Tuning a nanobody against ribosomal protein bL21

The target is bL21, a protein of the bacterial large ribosomal subunit: MFAVIKTGGKQYSVAAEDTITVMSLAGEPGDKITFEDVLMLVGDNDTKFGAPFVSGASVTGEIVAHSRGPKVIAFKKRRRQNSKRKRGHRQDLTTVKITGLNAG

The starting binder is a 124-residue nanobody: QVQLVESGGGLVQAGGSLRLSCAASGFTDDRDLIAWFRRAPGKEREFVAAIRWSRGRTYYTDSVKGRFTISRDHAKNTVSLQMNSLRPEDTAVYYCARTRSTIVPYGPSFYDYWGQGTRVTVSA

Co-folded model of the target and the binder:
Amino acid sequence: MFAVIKTGGKQYSVAAEDTITVMSLAGEPGDKITFEDVLMLVGDNDTKFGAPFVSGASVTGEIVAHSRGPKVIAFKKRRRQNSKRKRGHRQDLTTVKITGLNAG
Amino acid sequence: QVQLVESGGGLVQAGGSLRLSCAASGFTDDRDLIAWFRRAPGKEREFVAAIRWSRGRTYYTDSVKGRFTISRDHAKNTVSLQMNSLRPEDTAVYYCARTRSTIVPYGPSFYDYWGQGTRVTVSA
């Protein structure tokens, strides 16, 4: 059984016991959460597709850790055409362990 | 900004029913999640139930499933908790709380607005 969830503007294909890394969430390691925006749920005998979300479906998880991601390069045009310098910044991220998939 | 006021607490015998209400001035967003928490004497606040304000989807802790029903009334800007088949272990101060999140969190630290609480006592 696996699901596709949408969170933080991105999609993740998940099964129980998977870990995923998403845009920063509040909370502390050990906190339980539920993702309610399930786009698709693939079971042993059926597949449910959302319109846009599968009614009643959810994915449970537990916060494992917070971290910072790799640098993301951003470019800005300047009045002078001397703005080829790369600027990096890091995104705050949260690692979540998937604990269960619920069809509703 | 957002104010939450609980009502409906009281004393009830085991097996009885009670309906709690939470009035609010500011549930306006798809991301508003309203939850009931409770604190039994000597314990920390624990999650009881939640409802997504816009979509009406509900979540319950296992010990209350089938006995409690959370609902909302958009016209009155209220969230209610119908508590049936009450047990002495349901005795607690019940709090209404709100968070704006695209997930459903079960820890109280995620919630940014809290009511003052309403006391529920279930006698044996």

The site centers on a target strand, D31 to F35, and the loops around it. The binder's CDR3 loop lies along this strand, with V104 and Y106 making backbone hydrogen bonds to target T34 and K32, respectively. I103 rests against target L25, I33 and F35, while F110 covers target A26, G27 and D31.

CDR2 faces an acidic loop just past the strand. R52 forms a salt bridge with target E36, R55 pairs with target E36 and D37, and Y59 hydrogen-bonds to target E36. R57 reaches the backbone of target G56 and A57.

Residues belong to the binder unless labelled as the target's, and numbering is sequential along each chain, not by an antibody scheme. All structures and binding effects here are computed, and none has been tested in the lab.

1. Q: Does the variant with Y59F and P105E retain less predicted affinity than the starting design? A: Yes, it retains less. F59 still leans on target E36 but lacks the hydroxyl that bonded to it. E105, like the proline, only grazes the target, and Y106 loses its backbone bond to target K32. Either change could be responsible, and neither is kept.

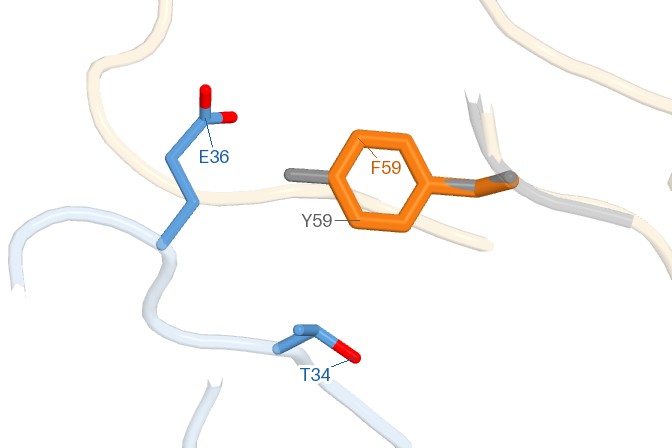
Y59F beside target T34 and E36, with the old side chain gray, the new one orange and target residues blue. Here and below, any dashes link polar atoms that lie close in one sampled model; the description keeps to bonds found in a majority of the models.

2. Q: Does F110Y weaken predicted binding? A: Yes, it does. The tyrosine keeps the ring's contacts and adds hydrogen bonds to target D31 and the backbone of target A26, but Y106 loses its backbone bond to target K32. The new bonds may not repay the cost of accommodating a polar hydroxyl. F110 stays.

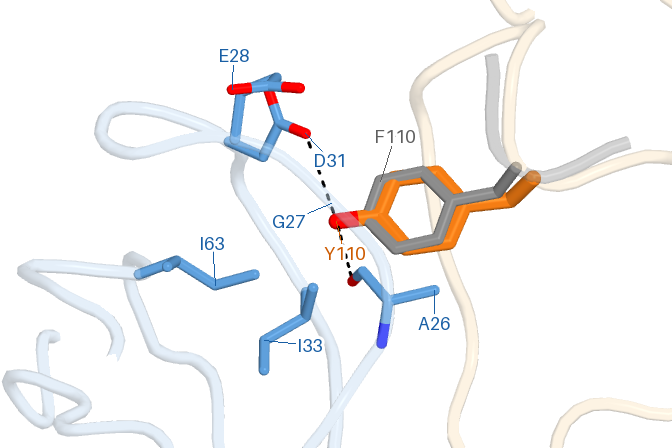
F110Y among target A26, G27, E28, D31, I33 and I63.

3. Q: Does R57G make the binder stick better? A: No, predicted binding stays roughly where it was. Glycine gives up the hydrogen bonds to the backbone of target G56 and A57, while Y59 gains contact with target T34. The arginine seems dispensable in this setting, but the starting design stands.

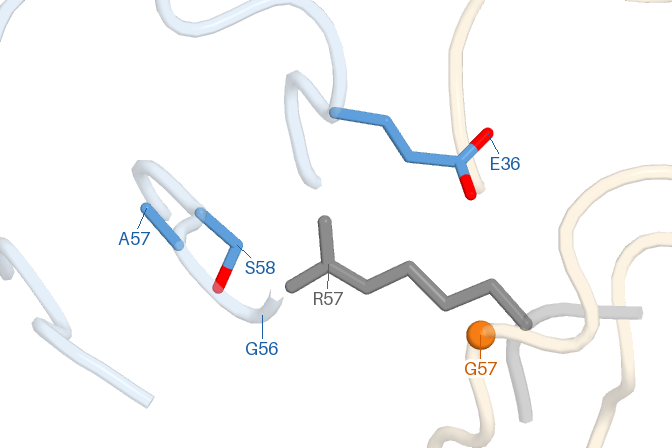
R57G near target E36, G56, A57 and S58.

4. Q: Is G107S deleterious to binding? A: No, it is predicted to be advantageous. Glycine has no lasting contact with the target, whereas serine brushes target D31. So light a touch hardly explains the gain, though serine may also steady the loop. G107S is carried forward.

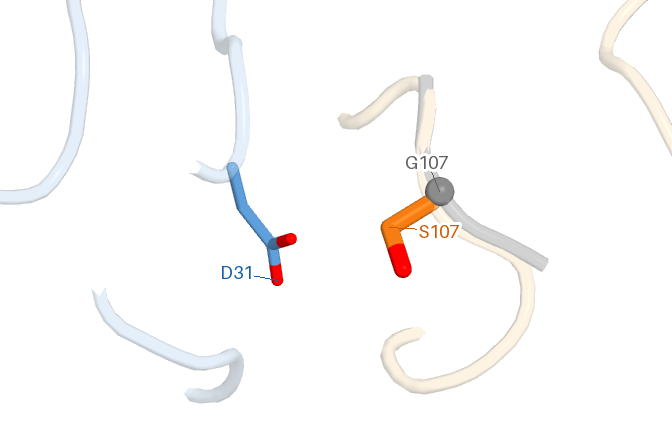
G107S beside target D31.

5. Q: Up, down or flat: binding after R55Y and F110Y? A: Sharply down, in the model. Y55 touches and hydrogen-bonds to target E36, replacing the salt bridges to target E36 and D37. Y110 bonds to the backbone of target A26 but leaves target D31. New contacts elsewhere, including a salt bridge from binder R31 to target D37, do not rescue the pair, and both changes are dropped.

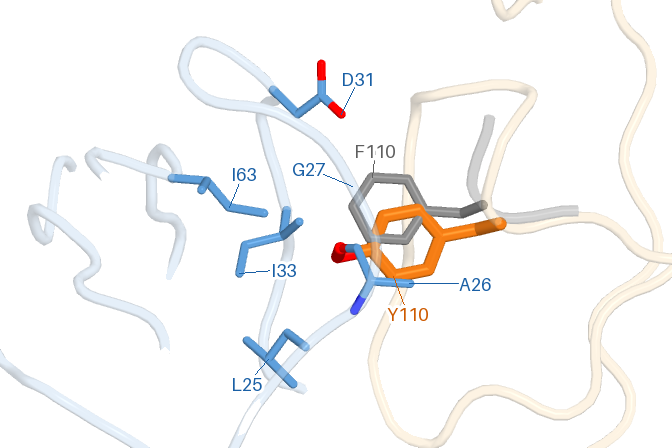
F110Y with target L25, A26, G27, D31, I33 and I63.

6. Q: Does the Y106W variant bind less or more avidly than the best design so far? A: Much less avidly, by prediction. Tryptophan keeps a hydrogen bond to target T34 and makes a backbone bond to target K32, but it no longer nestles against target T34. R55 also loses its salt bridge to target E36. The larger ring probably fits this strand poorly, and Y106 stays.

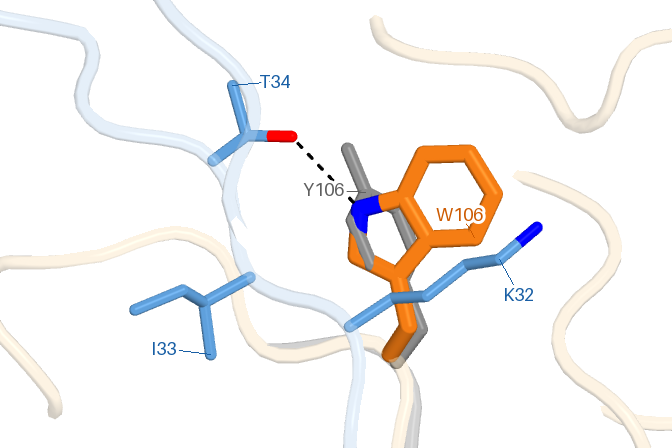
Y106W along target K32, I33 and T34.

7. Q: Does the P105G variant retain less affinity than the best design so far? A: No, it is predicted to hold more. Proline skims target K32 and I33, and glycine skims only the former. The gains appear nearby, where V104 meets target E36 and S107 hydrogen-bonds to target D31. A freer backbone may let these neighbors settle. P105G joins G107S.

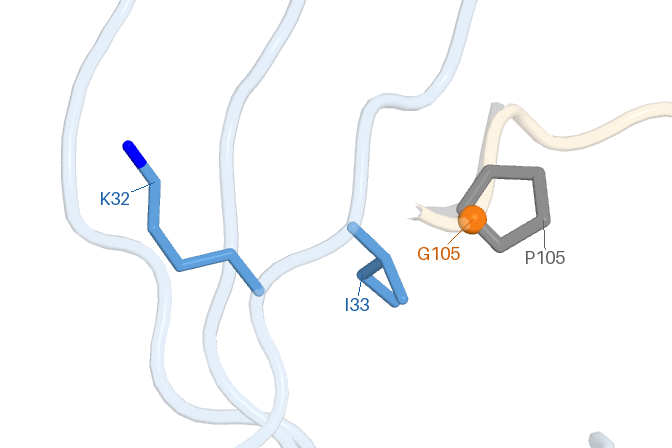
P105G next to target K32 and I33.

8. Q: Does S109D weaken predicted binding? A: Yes, severely. The serine sits lightly against target A26, G27, E28 and D31. With aspartate, the binder adopts a different pose in which residue 109 meets target G8. Repulsion from target E28 and D31 is a plausible cause, and the change is discarded.

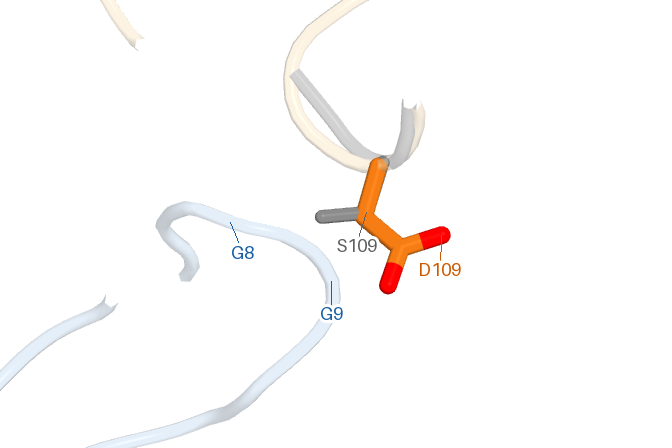
S109D near target G8 and G9, with the old binder overlaid on the new pose.

9. Q: Do Y106K and F110L make the binder stick better? A: No, they make predicted binding worse. K106 only grazes target K32, giving up tyrosine's broad contact with the strand and its hydrogen bond to target T34. L110 holds target A26, G27 and I33 but loses target D31 and I63. Both rings seem to offer useful surface, though their shares cannot be separated, and both stay.

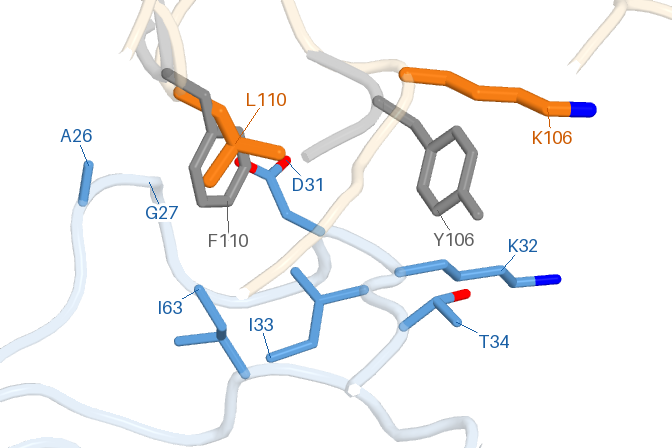
Y106K and F110L with target A26, G27, D31 to T34, and I63.

10. Q: Is V104Y deleterious to binding? A: Yes, strongly so in the model. The backbone bond to target T34 survives, but the side chain shifts its contact from target E36 to T34. Y106 then loses its hold on target I33 and T34, which suggests that the bulky newcomer crowds it out. V104 is retained.

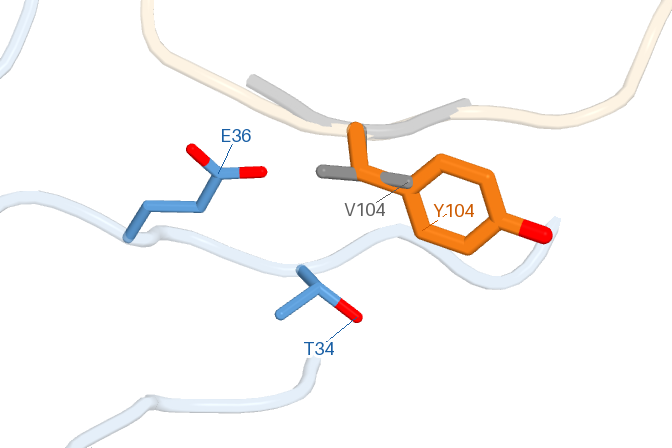
V104Y beside target T34 and E36.

11. Q: Up, down or flat: binding after R52K and F110Y? A: Far down, by prediction. Lysine keeps the positive charge but not the salt bridge to target E36, and R55, Y59 and V104 also lose contacts with that glutamate. Y110 moves to target G8, M23 and L25. The disruption spans both loops and cannot be pinned on one change, and neither is kept.

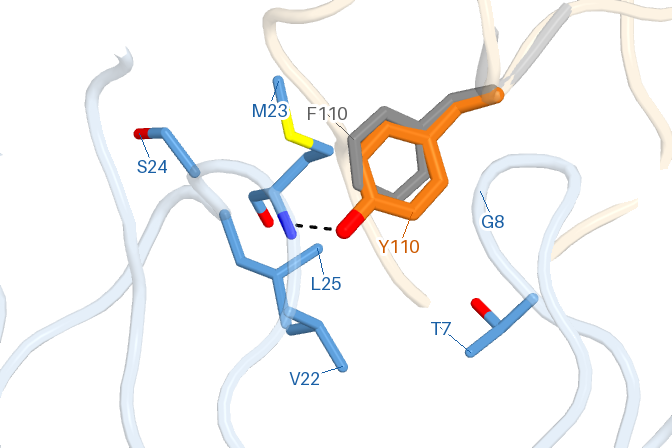
F110Y near target T7, G8 and V22 to L25, with the old binder overlaid on the new pose.

12. Q: Does the R55S variant bind less or more avidly than the best design so far? A: About equally avidly, in the model. Serine loses the salt bridges to target E36 and D37, and I103 slips off target L25. Those bridges may be worth little while R52 still pairs with the acidic loop. The change is not adopted.

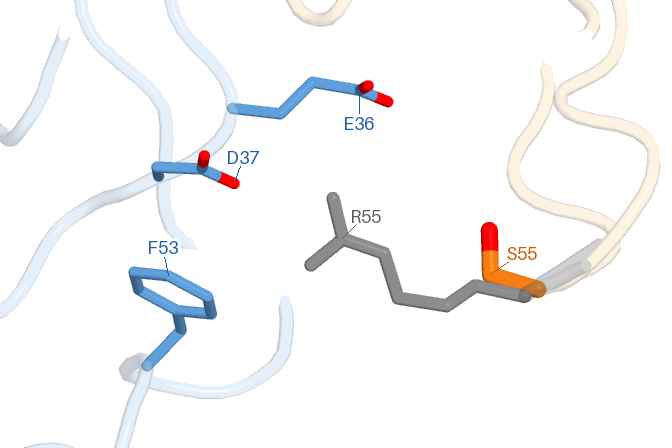
R55S near target E36, D37 and F53.

13. Q: Does the variant with R57T and V104L retain less predicted affinity than the best design so far? A: Yes, it retains less. T57 loses the bonds to target G56 and A57 and only brushes target E36. L104 keeps its backbone bond but trades contact with target E36 for T34, and R55 loses its bridge to target E36. The shift echoes V104Y, hinting that extra bulk is unwelcome, although leucine is not tested alone. Both changes are dropped.

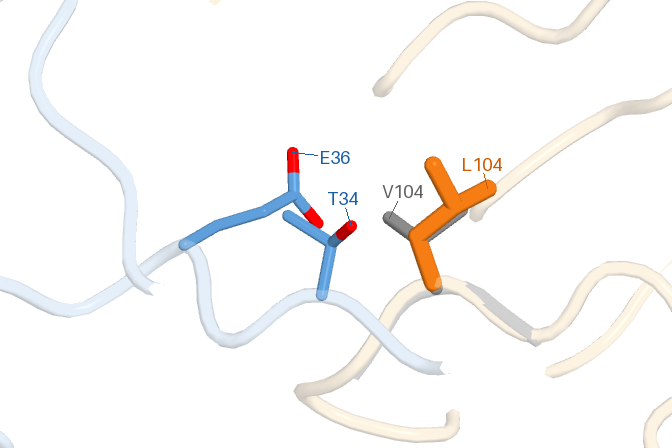
V104L beside target T34 and E36.

14. Q: Do R57P and Y59F weaken predicted binding? A: Yes, by a lot. P57 loses the bonds to target G56 and A57, while F59 loses its hydrogen bond to target E36 and keeps only glancing contact. Since R57G had little effect earlier, the missing hydroxyl or proline's constrained backbone is a likelier cause than the missing arginine. Neither change is kept.

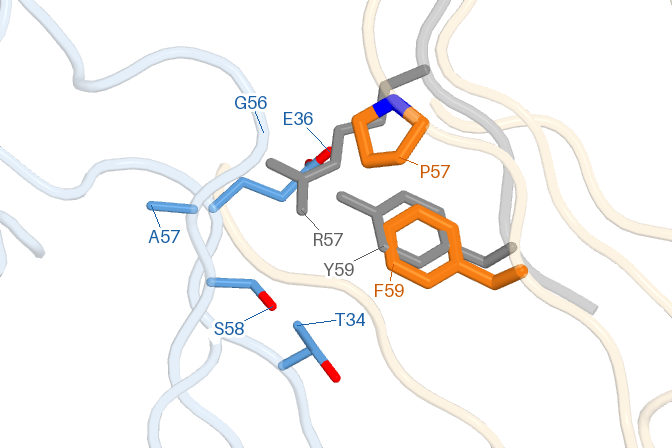
R57P and Y59F with target T34, E36, G56, A57 and S58.

15. Q: Does R55V make the binder stick better? A: No, predicted binding stays about the same. Valine, like serine, gives up the bridges to target E36 and D37 and finds no lasting contact. Two quite different replacements now suggest that R55 by itself contributes little. The best design so far is unchanged.

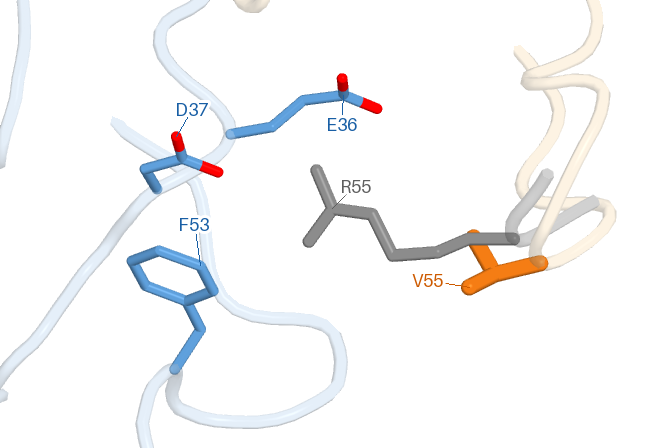
R55V near target E36, D37 and F53.

16. Q: Is combining V104T and S109Y deleterious to binding? A: Yes, it is predicted to be highly deleterious. T104 keeps the backbone bond to target T34 but loses contact with target E36. Y109 leans on target E28, where serine only skimmed the surface. Added polarity at 104 or added bulk at 109 could be responsible, but the contacts do not explain so large a drop. The pair is discarded.

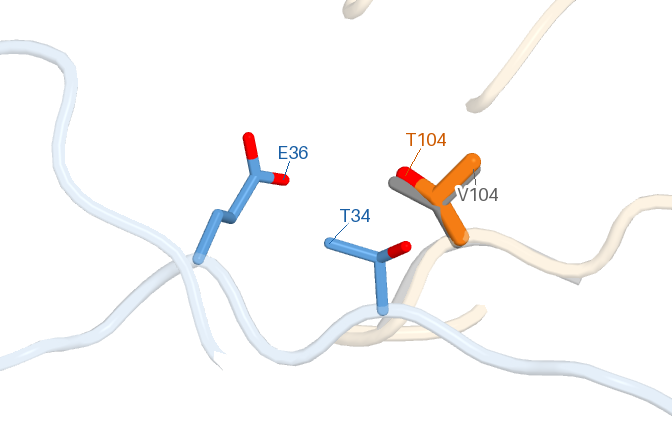
V104T beside target T34 and E36.

17. Q: Up, down or flat: binding after R55G and R57G? A: Down, in the model. Both positions let go, losing the bridges to target E36 and D37 and the bonds to target G56 and A57. Each arginine was replaceable singly, so they may cover for one another, or two glycines may leave CDR2 too floppy. Both arginines stay.

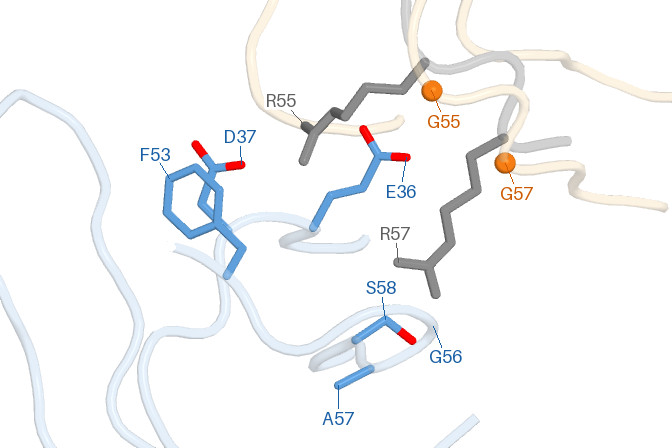
R55G and R57G with target E36, D37, F53 and G56 to S58.

18. Q: Does the variant with T102D and I103V bind less or more avidly than the best design so far? A: More avidly, by prediction. T102 only grazes target T7, E36 and D37, whereas D102 sits against target T7 and hydrogen-bonds to it and to the backbone of target G8. The smaller V103 keeps target L25 and F35 but loses target I33. The new bonds may outweigh the like charge of nearby target D37, though neither change is tested alone. Both are kept.

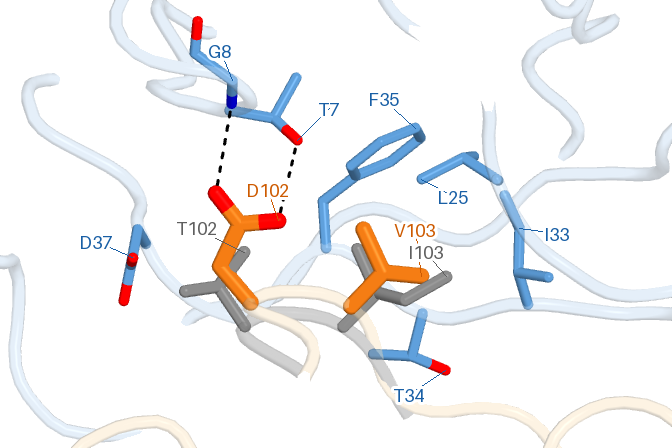
T102D and I103V with target T7, G8, L25, I33 to F35, and D37.

The best design overall carries T102D, I103V, P105G and G107S. It is predicted to bind far better than the start, with a confidently modeled interface.

Its sequence is: QVQLVESGGGLVQAGGSLRLSCAASGFTDDRDLIAWFRRAPGKEREFVAAIRWSRGRTYYTDSVKGRFTISRDHAKNTVSLQMNSLRPEDTAVYYCARTRSDVVGYSPSFYDYWGQGTRVTVSA

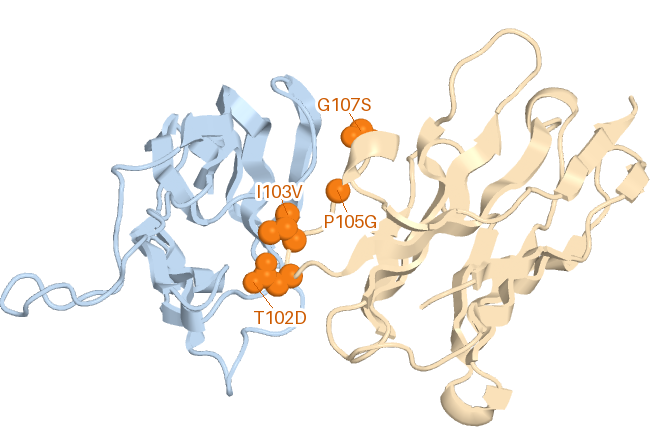
The whole final complex, with the target pale blue, the binder pale orange and the side chains that differ from the start as orange spheres.

So what does bL21 want from a binder? Along its exposed strand, the predictions favor a closely fitted CDR3. Valine suits position 104, whose backbone pairs with target T34, and tyrosine suits 106, lying across target K32 to T34. A branched hydrophobic residue at 103 meets target L25 and F35, while phenylalanine at 110 covers target A26, G27, I33 and I63. Between these anchors, small residues are favored: glycine at 105 and serines at 107 and 109, both of which finish hydrogen-bonded to target D31. Aspartate at 102, introduced together with valine at 103, extends the interface to target T7 and G8.

In CDR2, the predictions favor keeping R52 and Y59 as charged and hydrogen-bonding partners for target E36, although each is only ever changed alongside another residue. R55 and R57 look individually replaceable, but keeping at least one appears safer.

The predictions argue against a large ring at 104, tryptophan at 106, tyrosine at 110 and a negative charge at 109, near target E28 and D31. They also caution against judging a change by its hydrogen bonds alone, since several variants add one and still lose predicted affinity.